Researcher: A tyrosine stands out at this site on the twitching motility protein PilT from Rickettsiales, meeting a 63-residue minibinder through both packing and backbone hydrogen bonds.

The target sequence is: MKAVFDTNILIDYLSGNLLTYKELKLYKNPQISIITKMEILVGASKDNQEMIREFLDNFTIINLNEEIAEVTVGIRKEHKIKLPDAIIWATAKYSNSLLITRNTKDFPAQAPDIKIPYNI

The starting binder is: NKLKMYKELKKRVEKILKNNGGTVTRKEYEELKKQAKIILKHAPPDIGQKVIFIMFDAKRKIQ

Modeller: That is target Y13. Every verdict on binding here comes from a prediction of the interface, so structures and outcomes alike are computed, not measured. Each variant is made from the best design so far, the incumbent, and compared with it.

Researcher: What does F53N do to the binder's affinity?

Modeller: It sharply lowers predicted affinity. Binder F53, on helix 3, only grazes target G16, yet with asparagine the binder has no reliable placement. So light a contact does not explain the loss.

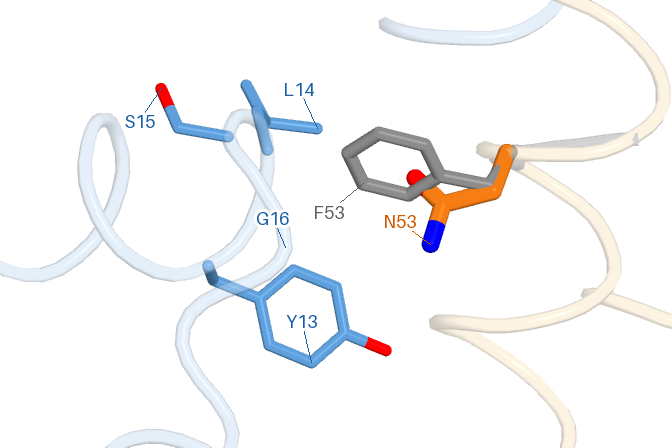
F53N laid onto the incumbent's pose, with the old side chain gray, the new one orange, and target Y13, L14, S15 and G16 blue. In every panel, a dashed line is a polar contact in that particular model; the text follows the consensus of the predictions, so the two can differ.

Researcher: Does P45I leave binding unchanged?

Modeller: No, predicted binding falls steeply. Binder P45, on helix 3, rests against target Y21, L24 and K25. Isoleucine keeps the backbone hydrogen bond to target Y13 and the L24 contact, but trades Y21 and K25 for packing against Y13, P30, N58 and F59. Proline's compact ring probably fits better and helps start the helix.

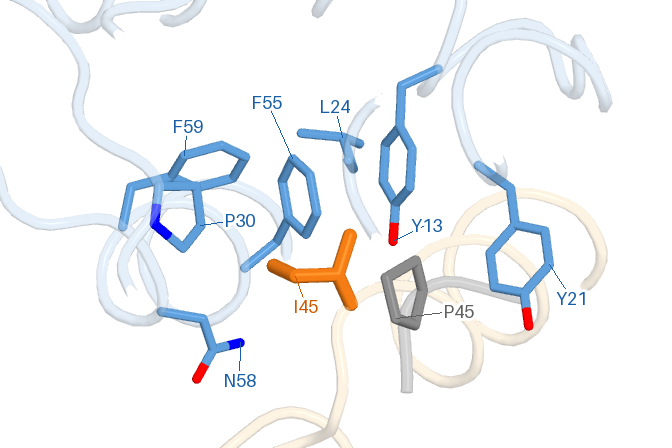
P45I among target Y13, Y21, L24, P30, N58 and F59.

Researcher: Would one expect D46S to bind less well than the incumbent?

Modeller: Yes, much weaker binding is expected. Binder D46, on helix 3, lies against target Y21 and forms a salt bridge with target K25. Serine yields no dependable pose, plausibly because it lacks the negative charge.

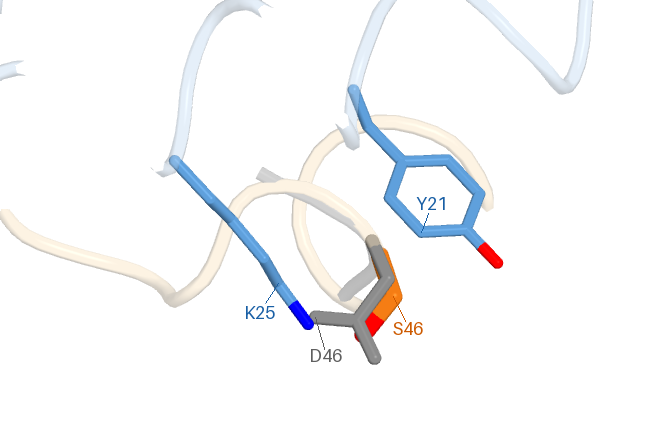
D46S laid onto the incumbent's pose beside target Y21 and K25.

Researcher: Up, down or flat: how does Q49S affect binding?

Modeller: Far down, in the prediction. Binder Q49, on helix 3, hydrogen-bonds to the backbone of target Y13 and N17 and nestles against Y13 and G16. Serine is probably too short to span those groups, and no convincing complex emerges.

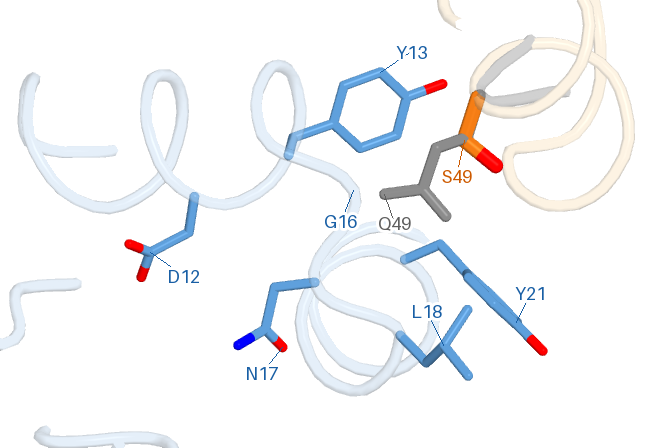
Q49S laid onto the incumbent's pose near target Y13, G16 and N17.

Researcher: Where does R26T stand relative to the incumbent?

Modeller: Far ahead in predicted binding, so it becomes the incumbent. Binder R26, on helix 2, forms a salt bridge with target D47, whereas threonine makes no lasting contact. Binder K33 gains packing against target E50 and M51, while binder L40 loses target M51 and binder I52 loses target Y13. Removing the long arginine may let helix 2 settle better, though the contacts alone do not explain so large a gain.

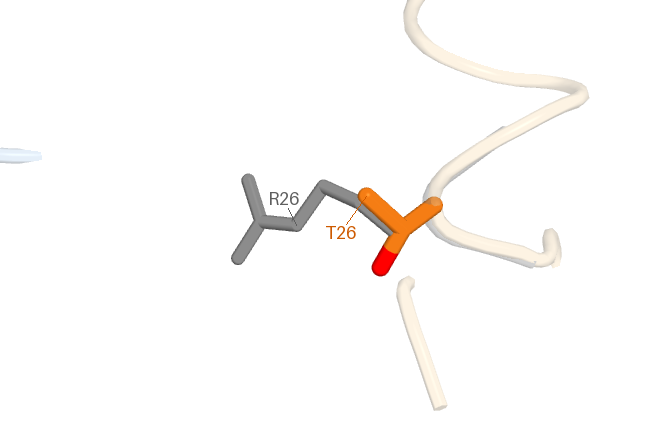
R26T with the old binder laid onto the new pose and no target residue near enough to draw.

Researcher: Summarise what the binder's I52L mutation means for binding.

Modeller: Enhanced binding is predicted, and I52L is carried forward with R26T. On helix 3, isoleucine touches target L14 and F55; leucine keeps F55 and exchanges L14 for M51. Binder K33 and F56 both lose target M51. Leucine's branching presumably suits this hydrophobic patch better.

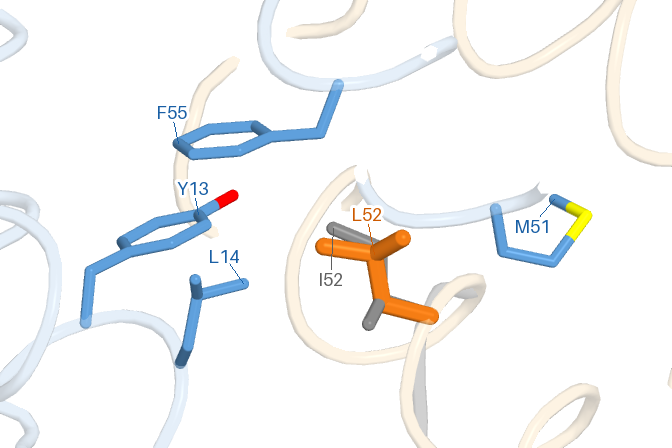
I52L among target Y13, L14, M51 and F55.

Researcher: What does K37L do to affinity?

Modeller: Nothing meaningful; predicted affinity holds steady and the incumbent stays. Binder K37, on helix 2, forms salt bridges with target E50 and E54. Leucine instead packs against both and target M51, while binder L40 gains target M51 and E54. The added packing may offset the lost charge pairs.

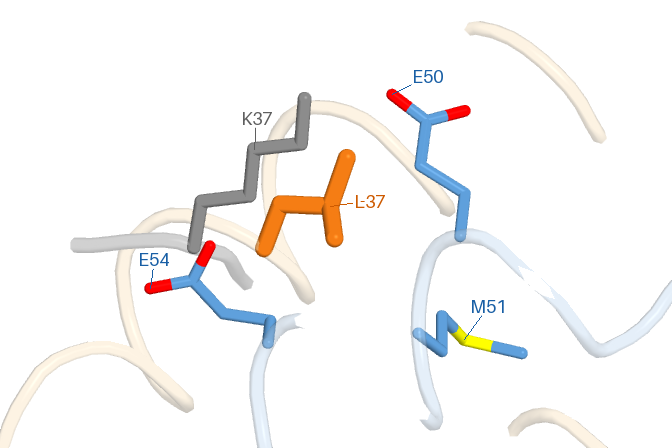
K37L beside target E50, M51 and E54.

Researcher: Does H42G leave binding unchanged?

Modeller: Yes, essentially unchanged in the prediction, so the mutation is not kept. This binder loop position makes a backbone hydrogen bond to target N58 with either residue, suggesting that the side chain contributes little.

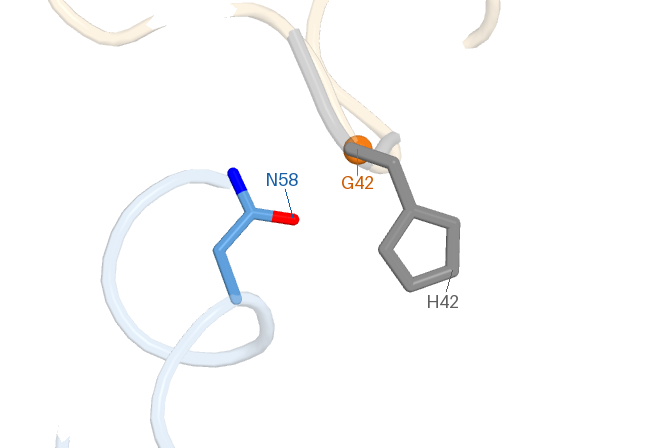
H42G beside target N58.

Researcher: Would one anticipate weaker binding from K37H?

Modeller: Yes, weaker binding is anticipated. Histidine touches and hydrogen-bonds to target E54, but both salt bridges disappear. Being mostly neutral, it seems to give up lysine's charge without supplying leucine's broader packing.

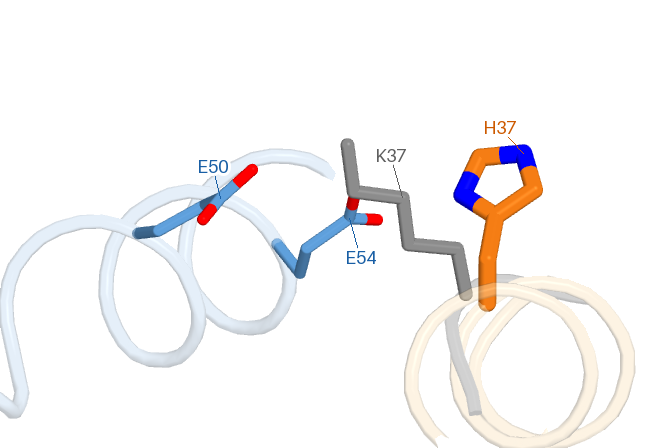
K37H beside target E50 and E54.

Researcher: Is binding up, down or flat with D46T?

Modeller: Down, by a large predicted margin. Threonine still leans on target Y21 but loses the salt bridge to target K25. Packing alone is apparently no substitute for that charge pair.

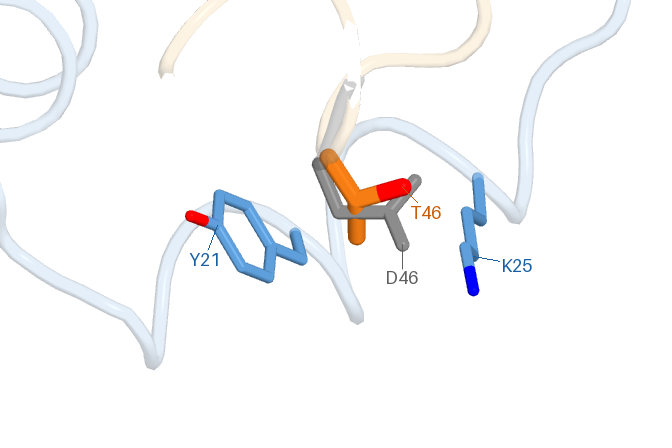
D46T beside target Y21 and K25.

Researcher: Where does D46S stand when made from the present incumbent?

Modeller: Behind it in predicted binding. This time serine has a defined pose and keeps target Y21, which binder Q49 now touches too. The drop is milder than with threonine, but the missing bridge to target K25 is the likely common cause.

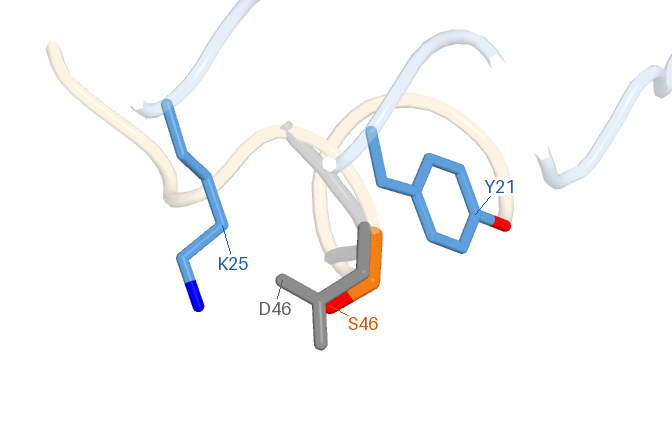
D46S beside target Y21 and K25.

Researcher: Sum up the binding consequence of Q49G.

Modeller: Greatly reduced binding, as modelled. Glycine loses the hydrogen bonds to target Y13 and N17 and merely brushes Y13 and F55. The binder shifts, and its K33 loses the salt bridge to target E50. Together with Q49S, this suggests that glutamine's reach holds the binder in register.

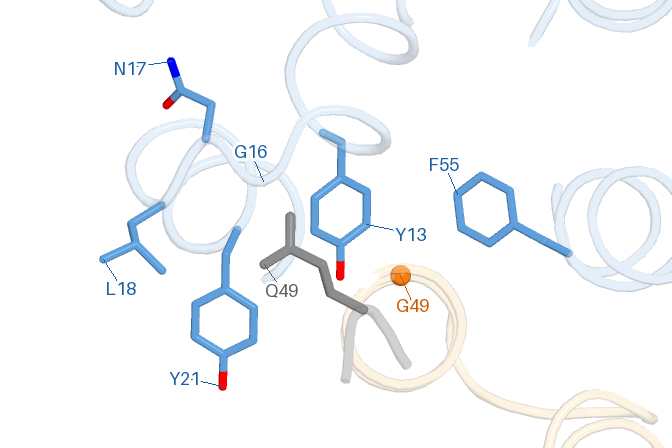
Q49G near target Y13, G16, N17 and F55.

Researcher: What does P45I do to this incumbent's affinity?

Modeller: It lowers predicted affinity steeply again. Isoleucine contacts target Y13 and L24 but abandons Y21 and K25, and binder Q49 slips off target G16. Even a new salt bridge from binder K59 to target D47 does not appear to compensate.

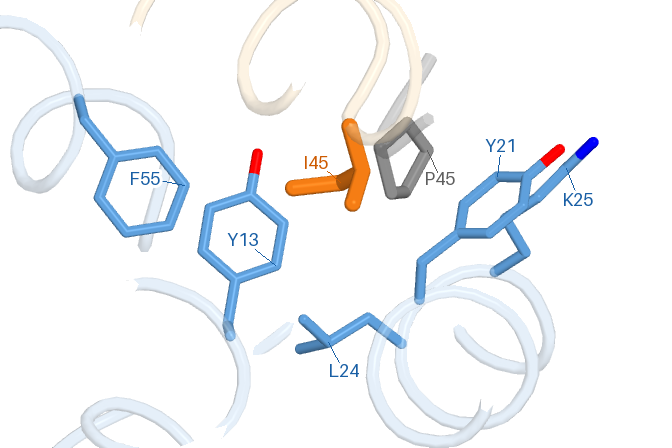
P45I among target Y13, Y21, L24 and K25.

Researcher: Does binding stay the same with Y29R?

Modeller: No, computed binding drops heavily. Binder Y29, on helix 2, only skims target M51, and the arginine variant has no trustworthy pose. A charge beside that methionine may be unwelcome, or tyrosine may support the binder's fold; the contacts cannot say.

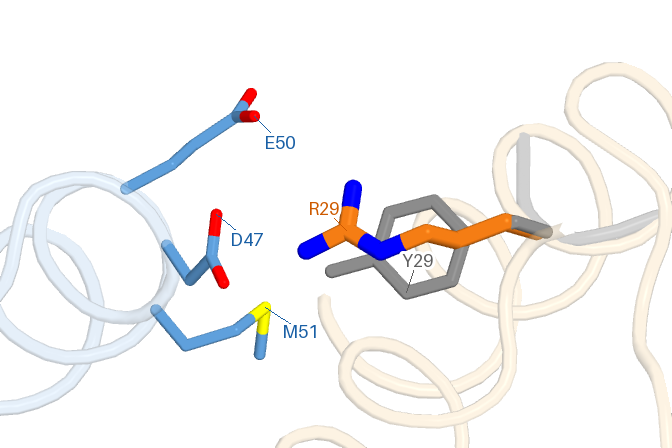
Y29R laid onto the incumbent's pose near target D47, E50 and M51.

Researcher: Would one expect G48F to bind less well than the incumbent?

Modeller: Yes, far weaker binding is expected. Binder G48, on helix 3, lies just within reach of target Y13, and with phenylalanine the binder's placement becomes uncertain. There is probably no room for a ring where the helix approaches the target.

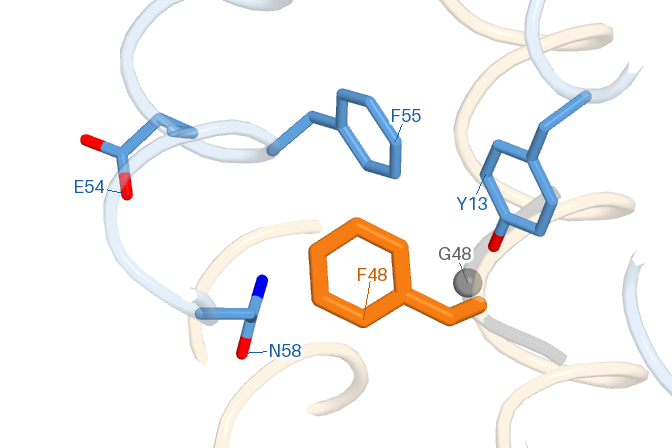
G48F near target Y13, E54, F55 and N58.

Researcher: Up, down or flat for F53T?

Modeller: Down, according to the prediction. In this incumbent, binder F53 covers target L14, S15 and G16, while threonine holds no steady contact. As with asparagine, a small polar side chain seems unable to replace the broad ring.

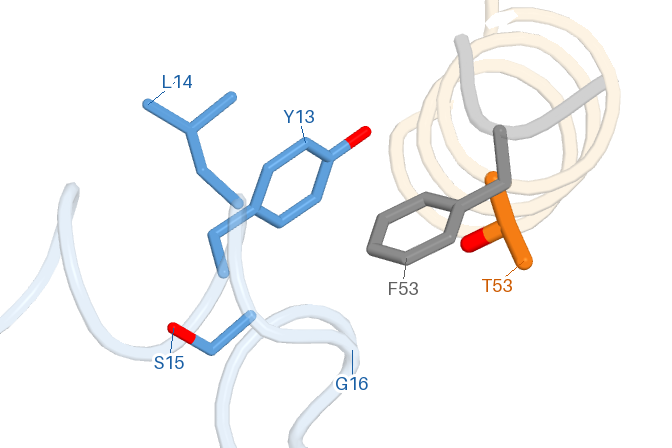
F53T beside target Y13, L14, S15 and G16.

Researcher: Where does F56D stand against the incumbent?

Modeller: Far behind in predicted binding. Binder F56, on helix 3, sits against target N48 and I52, whereas aspartate scarcely reaches N48. The binder moves, and its K37 loses target E54. A short, charged side chain is likely a poor partner for this partly hydrophobic surface.

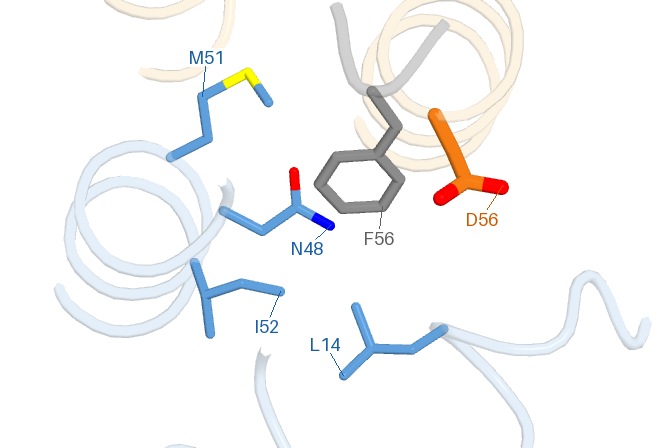
F56D near target L14, N48, M51 and I52.

Researcher: Summarise the effect of P45S on binding.

Modeller: Much reduced binding is predicted. Proline's fit against target Y21, L24 and K25 gives way to a complex with no reliable arrangement. Since both small serine and bulky isoleucine fare badly, the ring's shape and rigidity probably matter more than size.

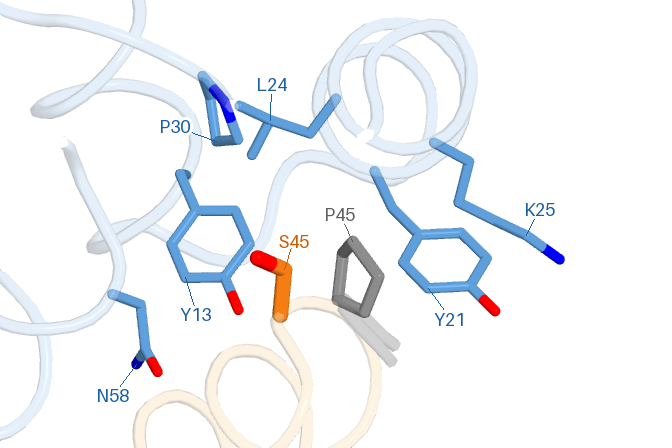
P45S among target Y13, Y21, L24 and K25.

Researcher: What does A36M do to affinity?

Modeller: It lowers predicted affinity greatly. Binder A36, on helix 2, makes glancing contact with target M51, and the methionine variant finds no credible pose. The longer side chain may crowd a gap that alanine fits.

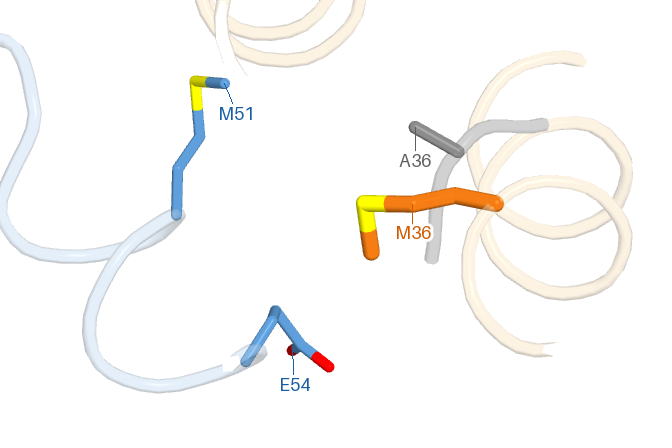
A36M beside target M51 and E54.

Researcher: Which design is best overall?

Modeller: The one carrying R26T and I52L, which has a confidently modelled interface and is predicted to bind far better than the start.

Its sequence is: NKLKMYKELKKRVEKILKNNGGTVTTKEYEELKKQAKIILKHAPPDIGQKVLFIMFDAKRKIQ

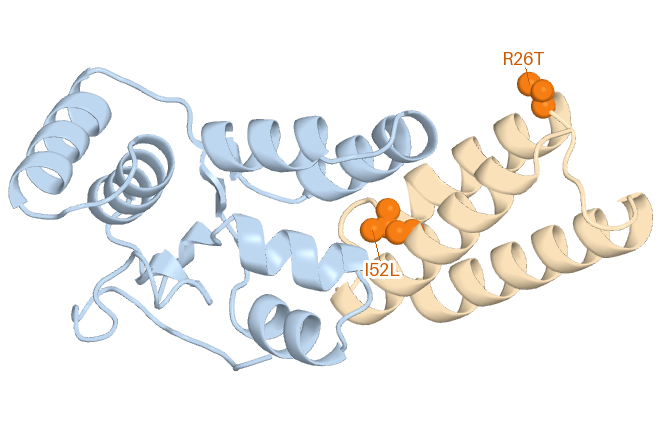
The whole final complex, with the target pale blue, the binder pale orange, and binder T26 and L52 as orange spheres.

Researcher: What does this target want from a binder?

Modeller: The predictions favor an interface carried mainly by binder helix 3. It begins with proline at 45 against target Y21, L24 and K25, aspartate at 46 to pair with target K25, and glutamine at 49 to reach the backbone of target Y13 and N17. Hydrophobic side chains follow: leucine at 52 against target M51 and F55, phenylalanine at 53 over target L14 to G16, and phenylalanine at 56 against target N48 and I52.

On binder helix 2, they favor threonine over arginine at 26 and tyrosine over arginine at 29. Binder K33 and K37 meet the acidic patch of target E50 and E54, although leucine serves about as well at 37, and the binder's loop tolerates glycine at 42. They disfavor bulk at binder positions 36 and 48, histidine at 37, replacing the proline at 45, removing the charge at 46, shortening 49, and small polar or charged residues in place of the rings at 53 and 56.